The target is a DUF1858 domain-containing protein from Bacillaceae.

Target sequence: MGRGTVDLAKTVLELCEEHEDFKDTMHVIGFEQITKPGMLQSMGRIMTIPKGCRAKGRDLGDVIRQLEEMGYDVVETPKTGGEQR

Starting binder sequence: SEEKKEAKVALAEQIFVEFSAGDYGGNFDIFNEAADILAQVILAALLPNQRRRFRRIRRRLLRFARRISGRISRRDRRLLRRIARIIDRLIRLA

Every structure and outcome here comes from a prediction of the complex, not from a measurement.

## Trial 1: S20D/I42V

The double mutant S20D/I42V is predicted to bind more weakly than the starting design, which remains the baseline. Binder S20, on helix 1, rests against target Q33, while I42, on helix 2, sits against target M39, S42 and M43. The variant cannot be placed reliably on the target, so its contacts are unknown. Aspartate adds a charge at one contact and valine removes a carbon from the other, and either could be responsible.

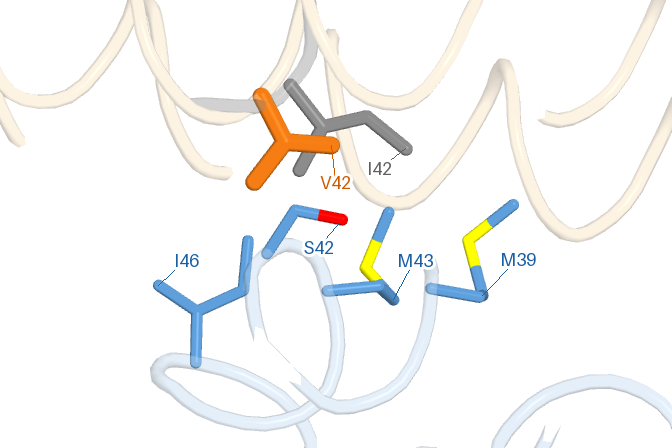
I42V beside target M39, S42, M43 and I46, with the old side chain in gray, the new one in orange and target residues in blue. The close-ups each come from a single predicted structure, whose polar contacts are dashed; only those that persist from model to model count as bonds in the text.

## Trial 2: K5R

K5R leaves predicted affinity about where it was, and the baseline is unchanged. Neither lysine nor arginine at this helix 1 position keeps a steady contact with the target, and both are positive, so a neutral result makes sense. Elsewhere, binder F31 picks up a contact with target Q33, to no evident benefit.

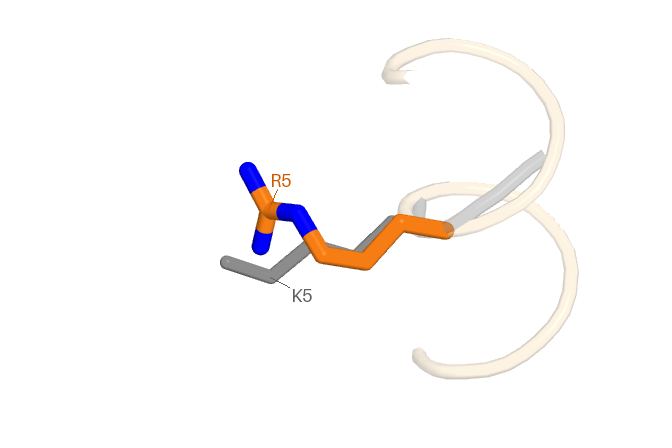
K5R, with the old binder laid onto the new pose and no target residue near enough to draw.

## Trial 3: N32H

The calculation disfavors N32H. Binder N32, on helix 2, has no stable target partner in the baseline, and the histidine variant yields no trustworthy complex. A bulkier ring may fit poorly here, but the contacts do not explain the loss.

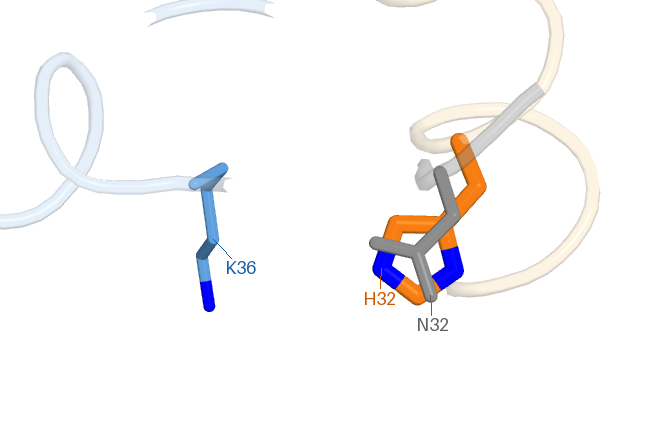
N32H shown with target K36.

## Trial 4: E13R

With E13R, predicted affinity falls. Binder E13, on helix 1, forms a salt bridge with target K51. Arginine removes that pairing and brings a positive charge toward the lysine, so attraction probably gives way to repulsion. This is inferred from the baseline, since the variant's placement is uncertain.

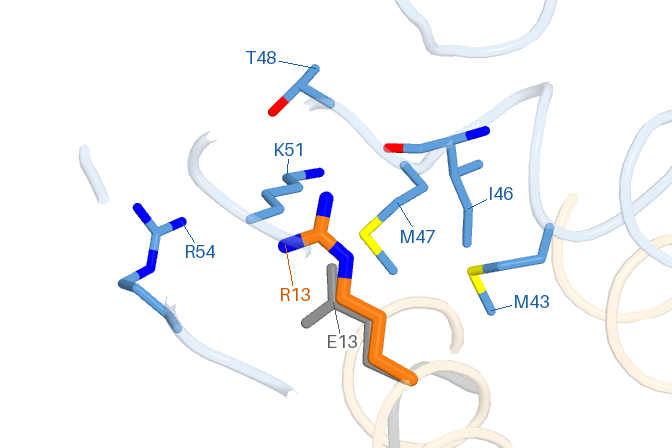
E13R laid onto the earlier design's pose, with target M43, I46, M47, K51 and R54.

## Trial 5: A35V/L43Y

Together, A35V/L43Y are predicted to be damaging. Both positions are on binder helix 2, where A35 touches target M39 and L43 lies against target S42. Each mutation adds bulk, and valine, which branches close to the backbone, also suits a helix less well than alanine. Crowding is plausible, but there is no dependable model of the variant, and the two effects cannot be separated.

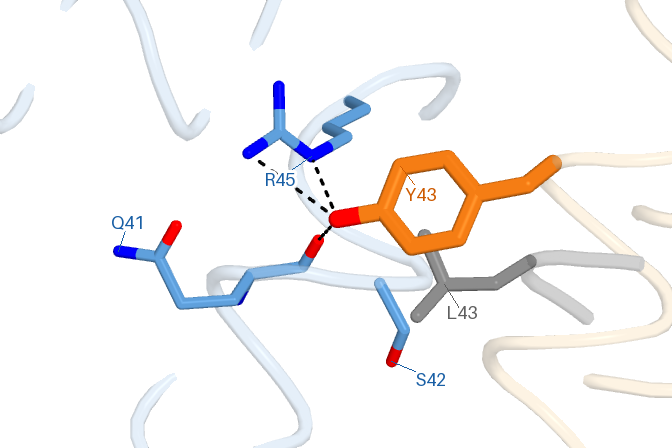
L43Y shown with target Q41, S42 and R45.

## Trial 6: E13K

E13K is strongly disfavored by the calculation. Like arginine, lysine gives up the salt bridge to target K51, and the binder no longer settles into a convincing position. Both results suggest that a positive side chain is unwelcome next to this target lysine. The contacts do not show why lysine fares worse than arginine.

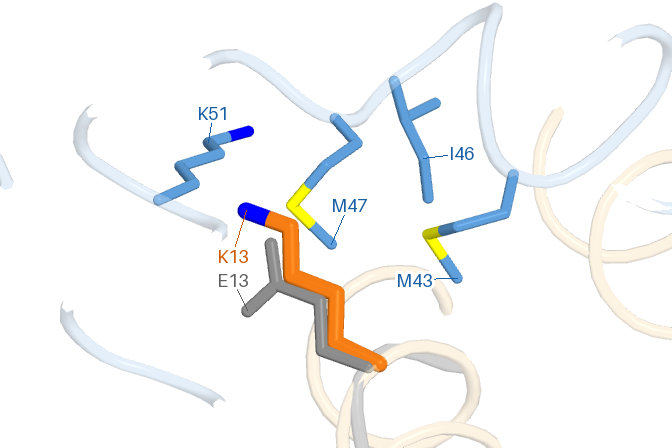
E13K laid onto the earlier design's pose, with target M43, I46, M47 and K51.

## Trial 7: I42S

Predicted affinity falls sharply with I42S. In the baseline, binder I42 nestles against target M39, S42 and M43, where the two methionines offer a flexible, nonpolar surface. Serine is short and polar, so it would probably leave that surface poorly covered, and no reliable complex emerges. Because this mutation comes alone, it is clearer evidence than trial 1 that position 42 benefits from hydrophobic bulk.

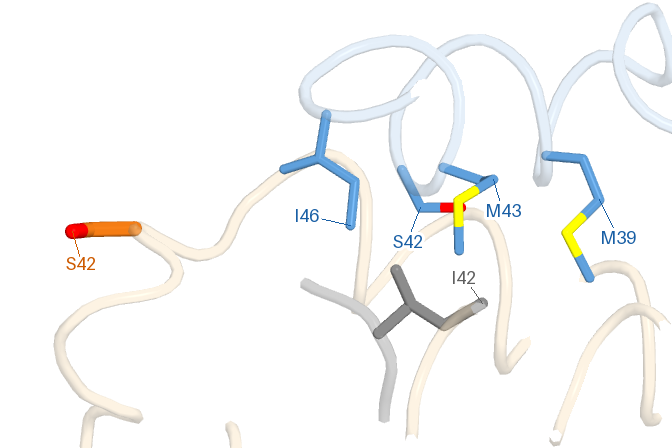
I42S laid onto the earlier design's pose, with target M39, S42, M43 and I46.

## Trial 8: E6L

The E6L variant is predicted to bind more weakly. Binder E6, on helix 1, makes no lasting contact with the target, and the variant's binding mode is unresolved, so the contacts offer no explanation. One possibility is that trading a charge for a greasy side chain affects the binder itself.

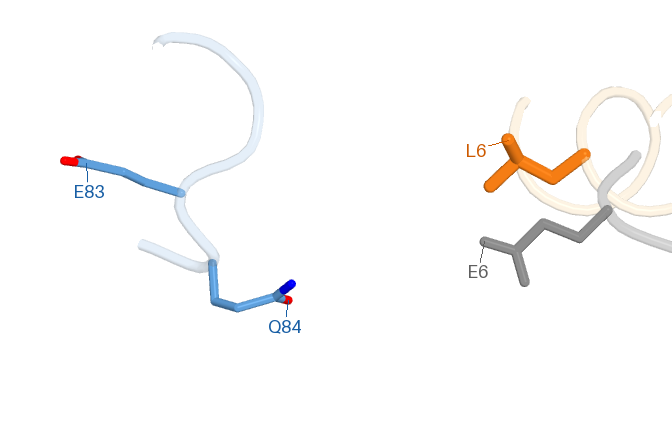
E6L shown with target E83 and Q84.

## Trial 9: V17S/A39Q

V17S/A39Q is predicted to be severely damaging. Binder V17, on helix 1, only grazes target A55, while A39, on helix 2, sits against target G38. Serine removes nonpolar surface at the first site, and glutamine puts a longer, polar side chain at the second. The variant has no well-defined position on the target, and this trial alone cannot say which mutation matters.

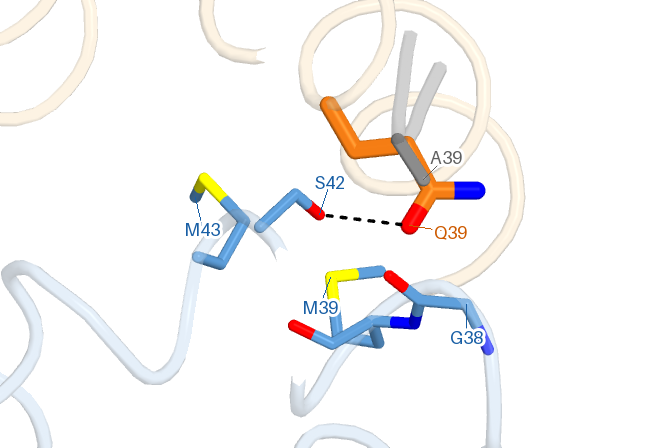
A39Q shown with target G38, M39, S42 and M43.

## Trial 10: E13Q

Predicted affinity drops with E13Q. Glutamine is nearly the same shape as glutamate but is uncharged, so it cannot form the salt bridge with target K51. The modelled complex becomes uncertain even though no positive charge is added. A reasonable reading is that glutamine gives up a useful interaction and supplies nothing in exchange.

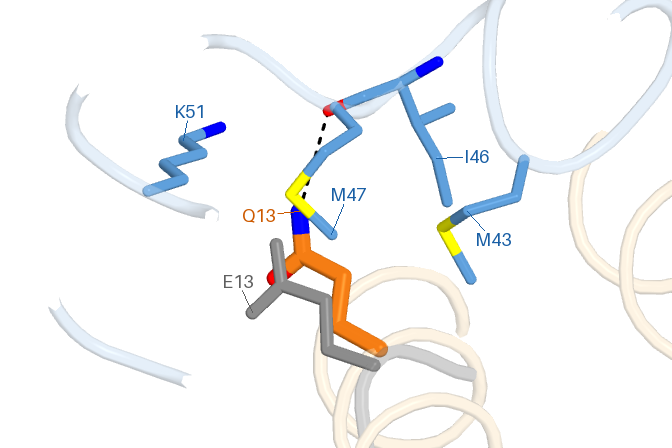
E13Q shown with target M43, I46, M47 and K51.

## Trial 11: K5R/F31E

K5R/F31E is predicted to bind much more tightly, and both mutations enter the baseline. On binder helix 2, F31 originally leans against target K36. Glutamate keeps that contact and adds a salt bridge, pairing with the lysine's charged tip. Other contacts appear too: binder F19 with target Q33, binder A35 with target K36, and binder A39 with target M39.

Binder R5 still has no steady partner, and K5R alone makes little difference in trial 2, so F31E most likely accounts for the gain. When a hydrophobic residue's only partner is a lysine, an acidic replacement is worth testing.

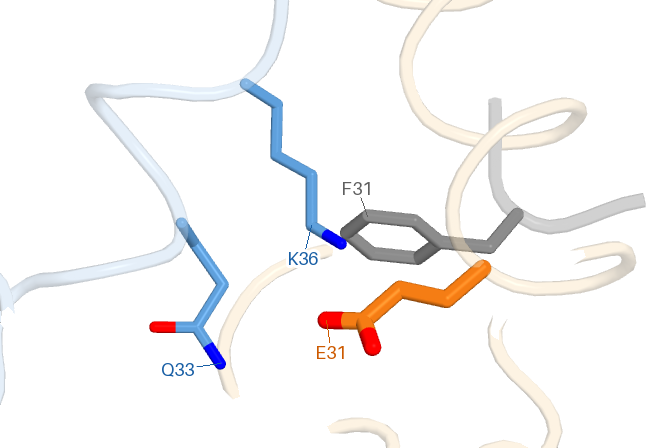
F31E shown with target Q33 and K36.

## Trial 12: D36R

The calculation favors D36R, and it is carried forward. Binder D36, on helix 2, has no consistent contact with the target, whereas the longer arginine reaches P37 in a target loop. No salt bridge appears, so the benefit may come from laying a long side chain against the proline ring. The reversal of charge could also contribute.

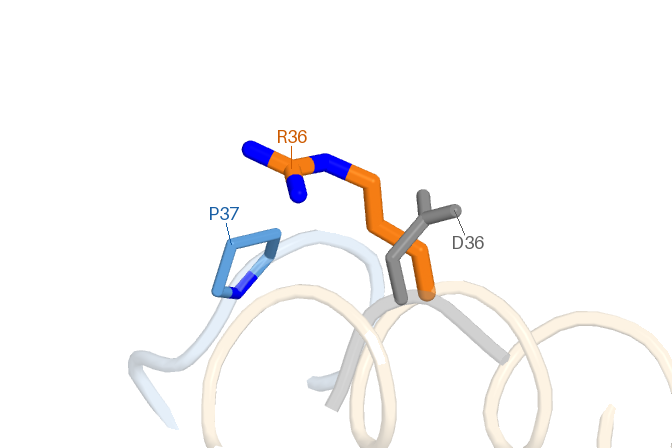
D36R shown with target P37.

## Trial 13: E13Y

Predicted affinity rises with E13Y, which joins the baseline. Before the mutation, binder E13 touches target M43 and forms its salt bridge with K51. Tyrosine loses the salt bridge but lies against target M43, I46, M47, K51 and A55, and makes a hydrogen bond to the backbone of I46. Nearby, binder V17 now settles against target A55.

The site is thus largely hydrophobic, despite its lysine. An aromatic ring with a hydroxyl anchor apparently more than repays the lost charge pair, which arginine, lysine and glutamine do not manage in the starting design. Several unfavorable substitutions need not mean that the original residue is the best available.

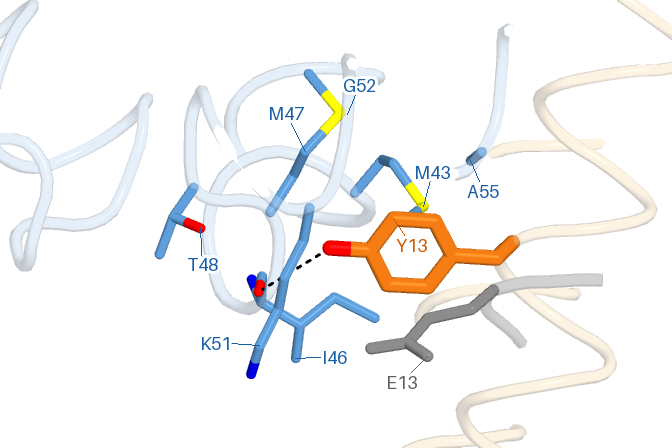
E13Y shown with target M43, I46, M47, K51 and A55.

## Trial 14: A39Q

On its own, A39Q is predicted to be tolerated, with no clear change, so the baseline keeps alanine. Binder A39 touches target G38 and M39, and glutamine retains only the G38 contact, at little apparent cost.

This points toward V17S as the cause of the large loss in trial 9. The inference is tentative, because V17S is not tested alone and the baseline now has extra interactions that might cushion A39Q.

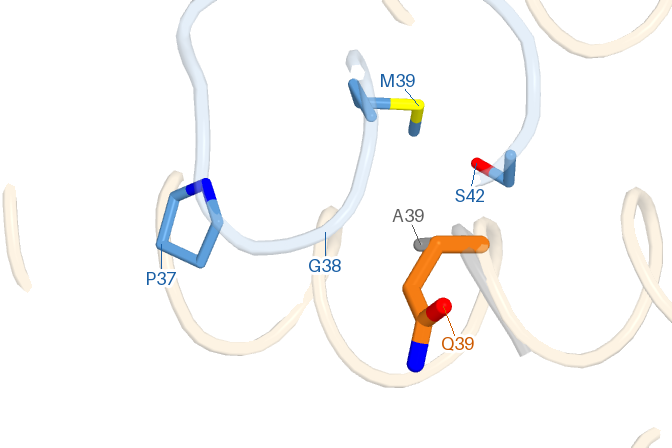
A39Q shown with target P37, G38, M39 and S42.

## Trial 15: Y13H

Y13H is disfavored by the calculation, and tyrosine stays. Histidine still meets target M43 and M47, but it loses the contacts with I46, K51 and A55, along with the backbone hydrogen bond. Binder V17 also loses its contact with target A55. The smaller, more polar ring seems unable to span the site, which suggests that tyrosine's reach and hydroxyl matter beyond simply being aromatic.

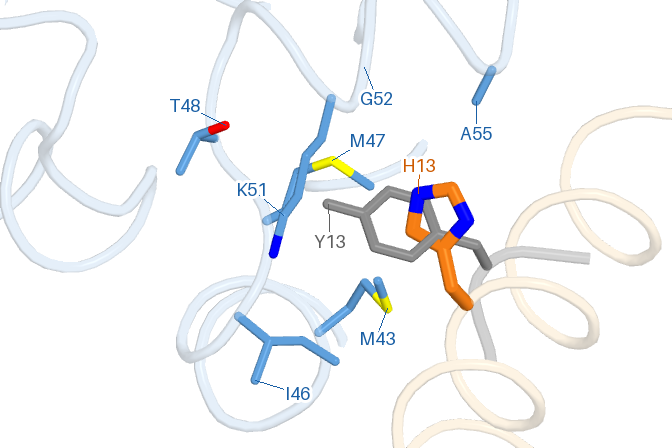
Y13H shown with target M43, I46, M47, K51 and A55.

## Trial 16: A35D/L43I

The pair A35D/L43I is predicted to bind far more weakly and is not kept. In the baseline, binder A35 sits against target K36 and binder L43 against target S42, while the variant gives no credible arrangement. Aspartate beside a lysine might look attractive, but it is a poor helix former and may be too large or too polar for this spot. Isoleucine also changes the shape presented at position 43, so neither mutation can be singled out.

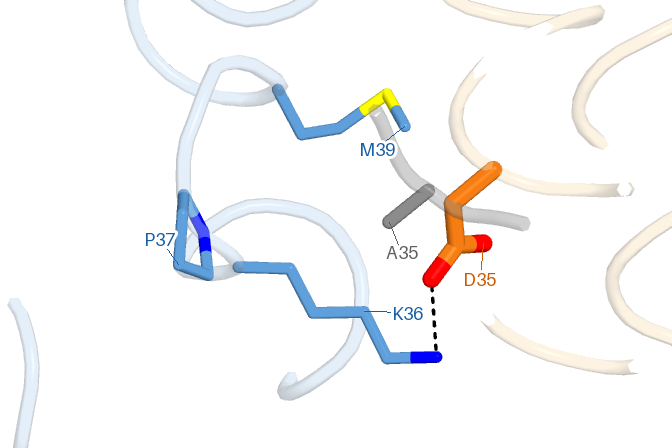
A35D shown with target K36, P37 and M39.

## Trial 17: A35K

With A35K, predicted affinity falls steeply, and the baseline stands. A long, positive side chain replaces the methyl group that rests on target K36, and the binder can no longer be placed with confidence. Charge repulsion may contribute. However, the variants carrying valine or aspartate here also lose ground, each alongside a second mutation, so limited room is the simplest explanation that fits all three.

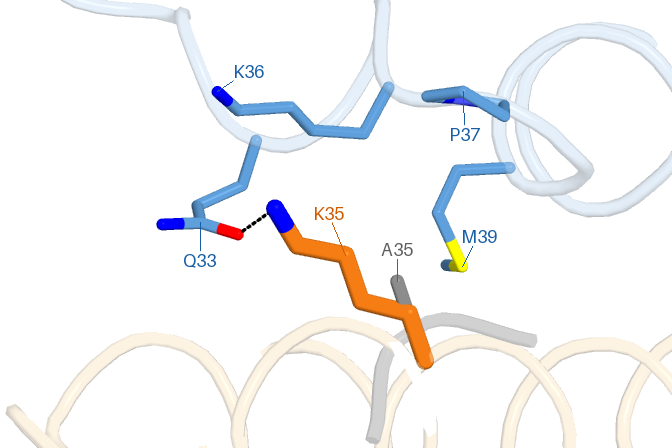
A35K shown with target Q33, K36, P37 and M39.

## The best design

The best design overall is the one from trial 13, which differs from the start by K5R/E13Y/F31E/D36R. It is predicted to bind much more tightly than the starting binder, and its interface is modelled with confidence.

Final binder sequence: SEEKREAKVALAYQIFVEFSAGDYGGNFDIENEAARILAQVILAALLPNQRRRFRRIRRRLLRFARRISGRISRRDRRLLRRIARIIDRLIRLA

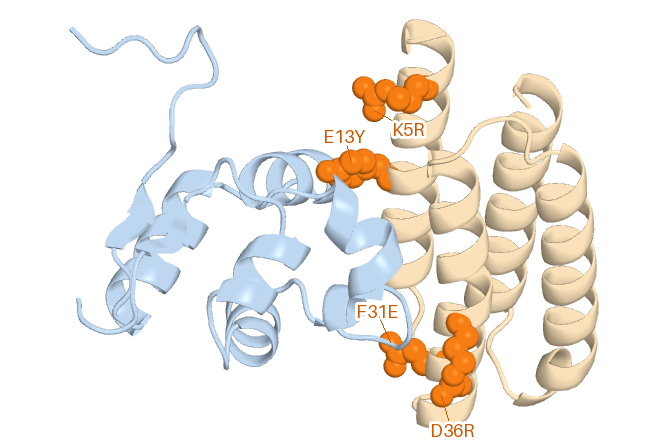
The whole final complex, with the target in pale blue, the binder in pale orange and the side chains changed by K5R/E13Y/F31E/D36R as orange spheres.

## What this target wants

On binder helix 1, the predictions favor aromatic side chains against the target's methionine-rich surface. Tyrosine is the best residue tried at position 13, where it combines broad packing with a hydrogen bond to the backbone of target I46. Binder F16 covers target Q33, I34, M39, M43 and M47, and binder F19 meets target Q33, K36 and M39, although neither phenylalanine is tested by mutation. Binder position 17, facing target A55, probably does best staying nonpolar.

On binder helix 2, they favor glutamate at 31 to pair with target K36, a small alanine at 35, arginine at 36 to reach target P37, and hydrophobic isoleucine at 42 against target M39 and M43. Binder L43 and L46 extend the contact to target S42 and I46, respectively. There is some freedom at binder position 5, which takes lysine or arginine, and at 39, which accepts glutamine in the final background.

The predictions argue against a positive residue at binder position 13, and against glutamine or histidine there. They also disfavor a small polar residue at 42 and a larger or charged one at 35. Positions without a steady target contact still deserve care, since both E6L and N32H lower predicted affinity.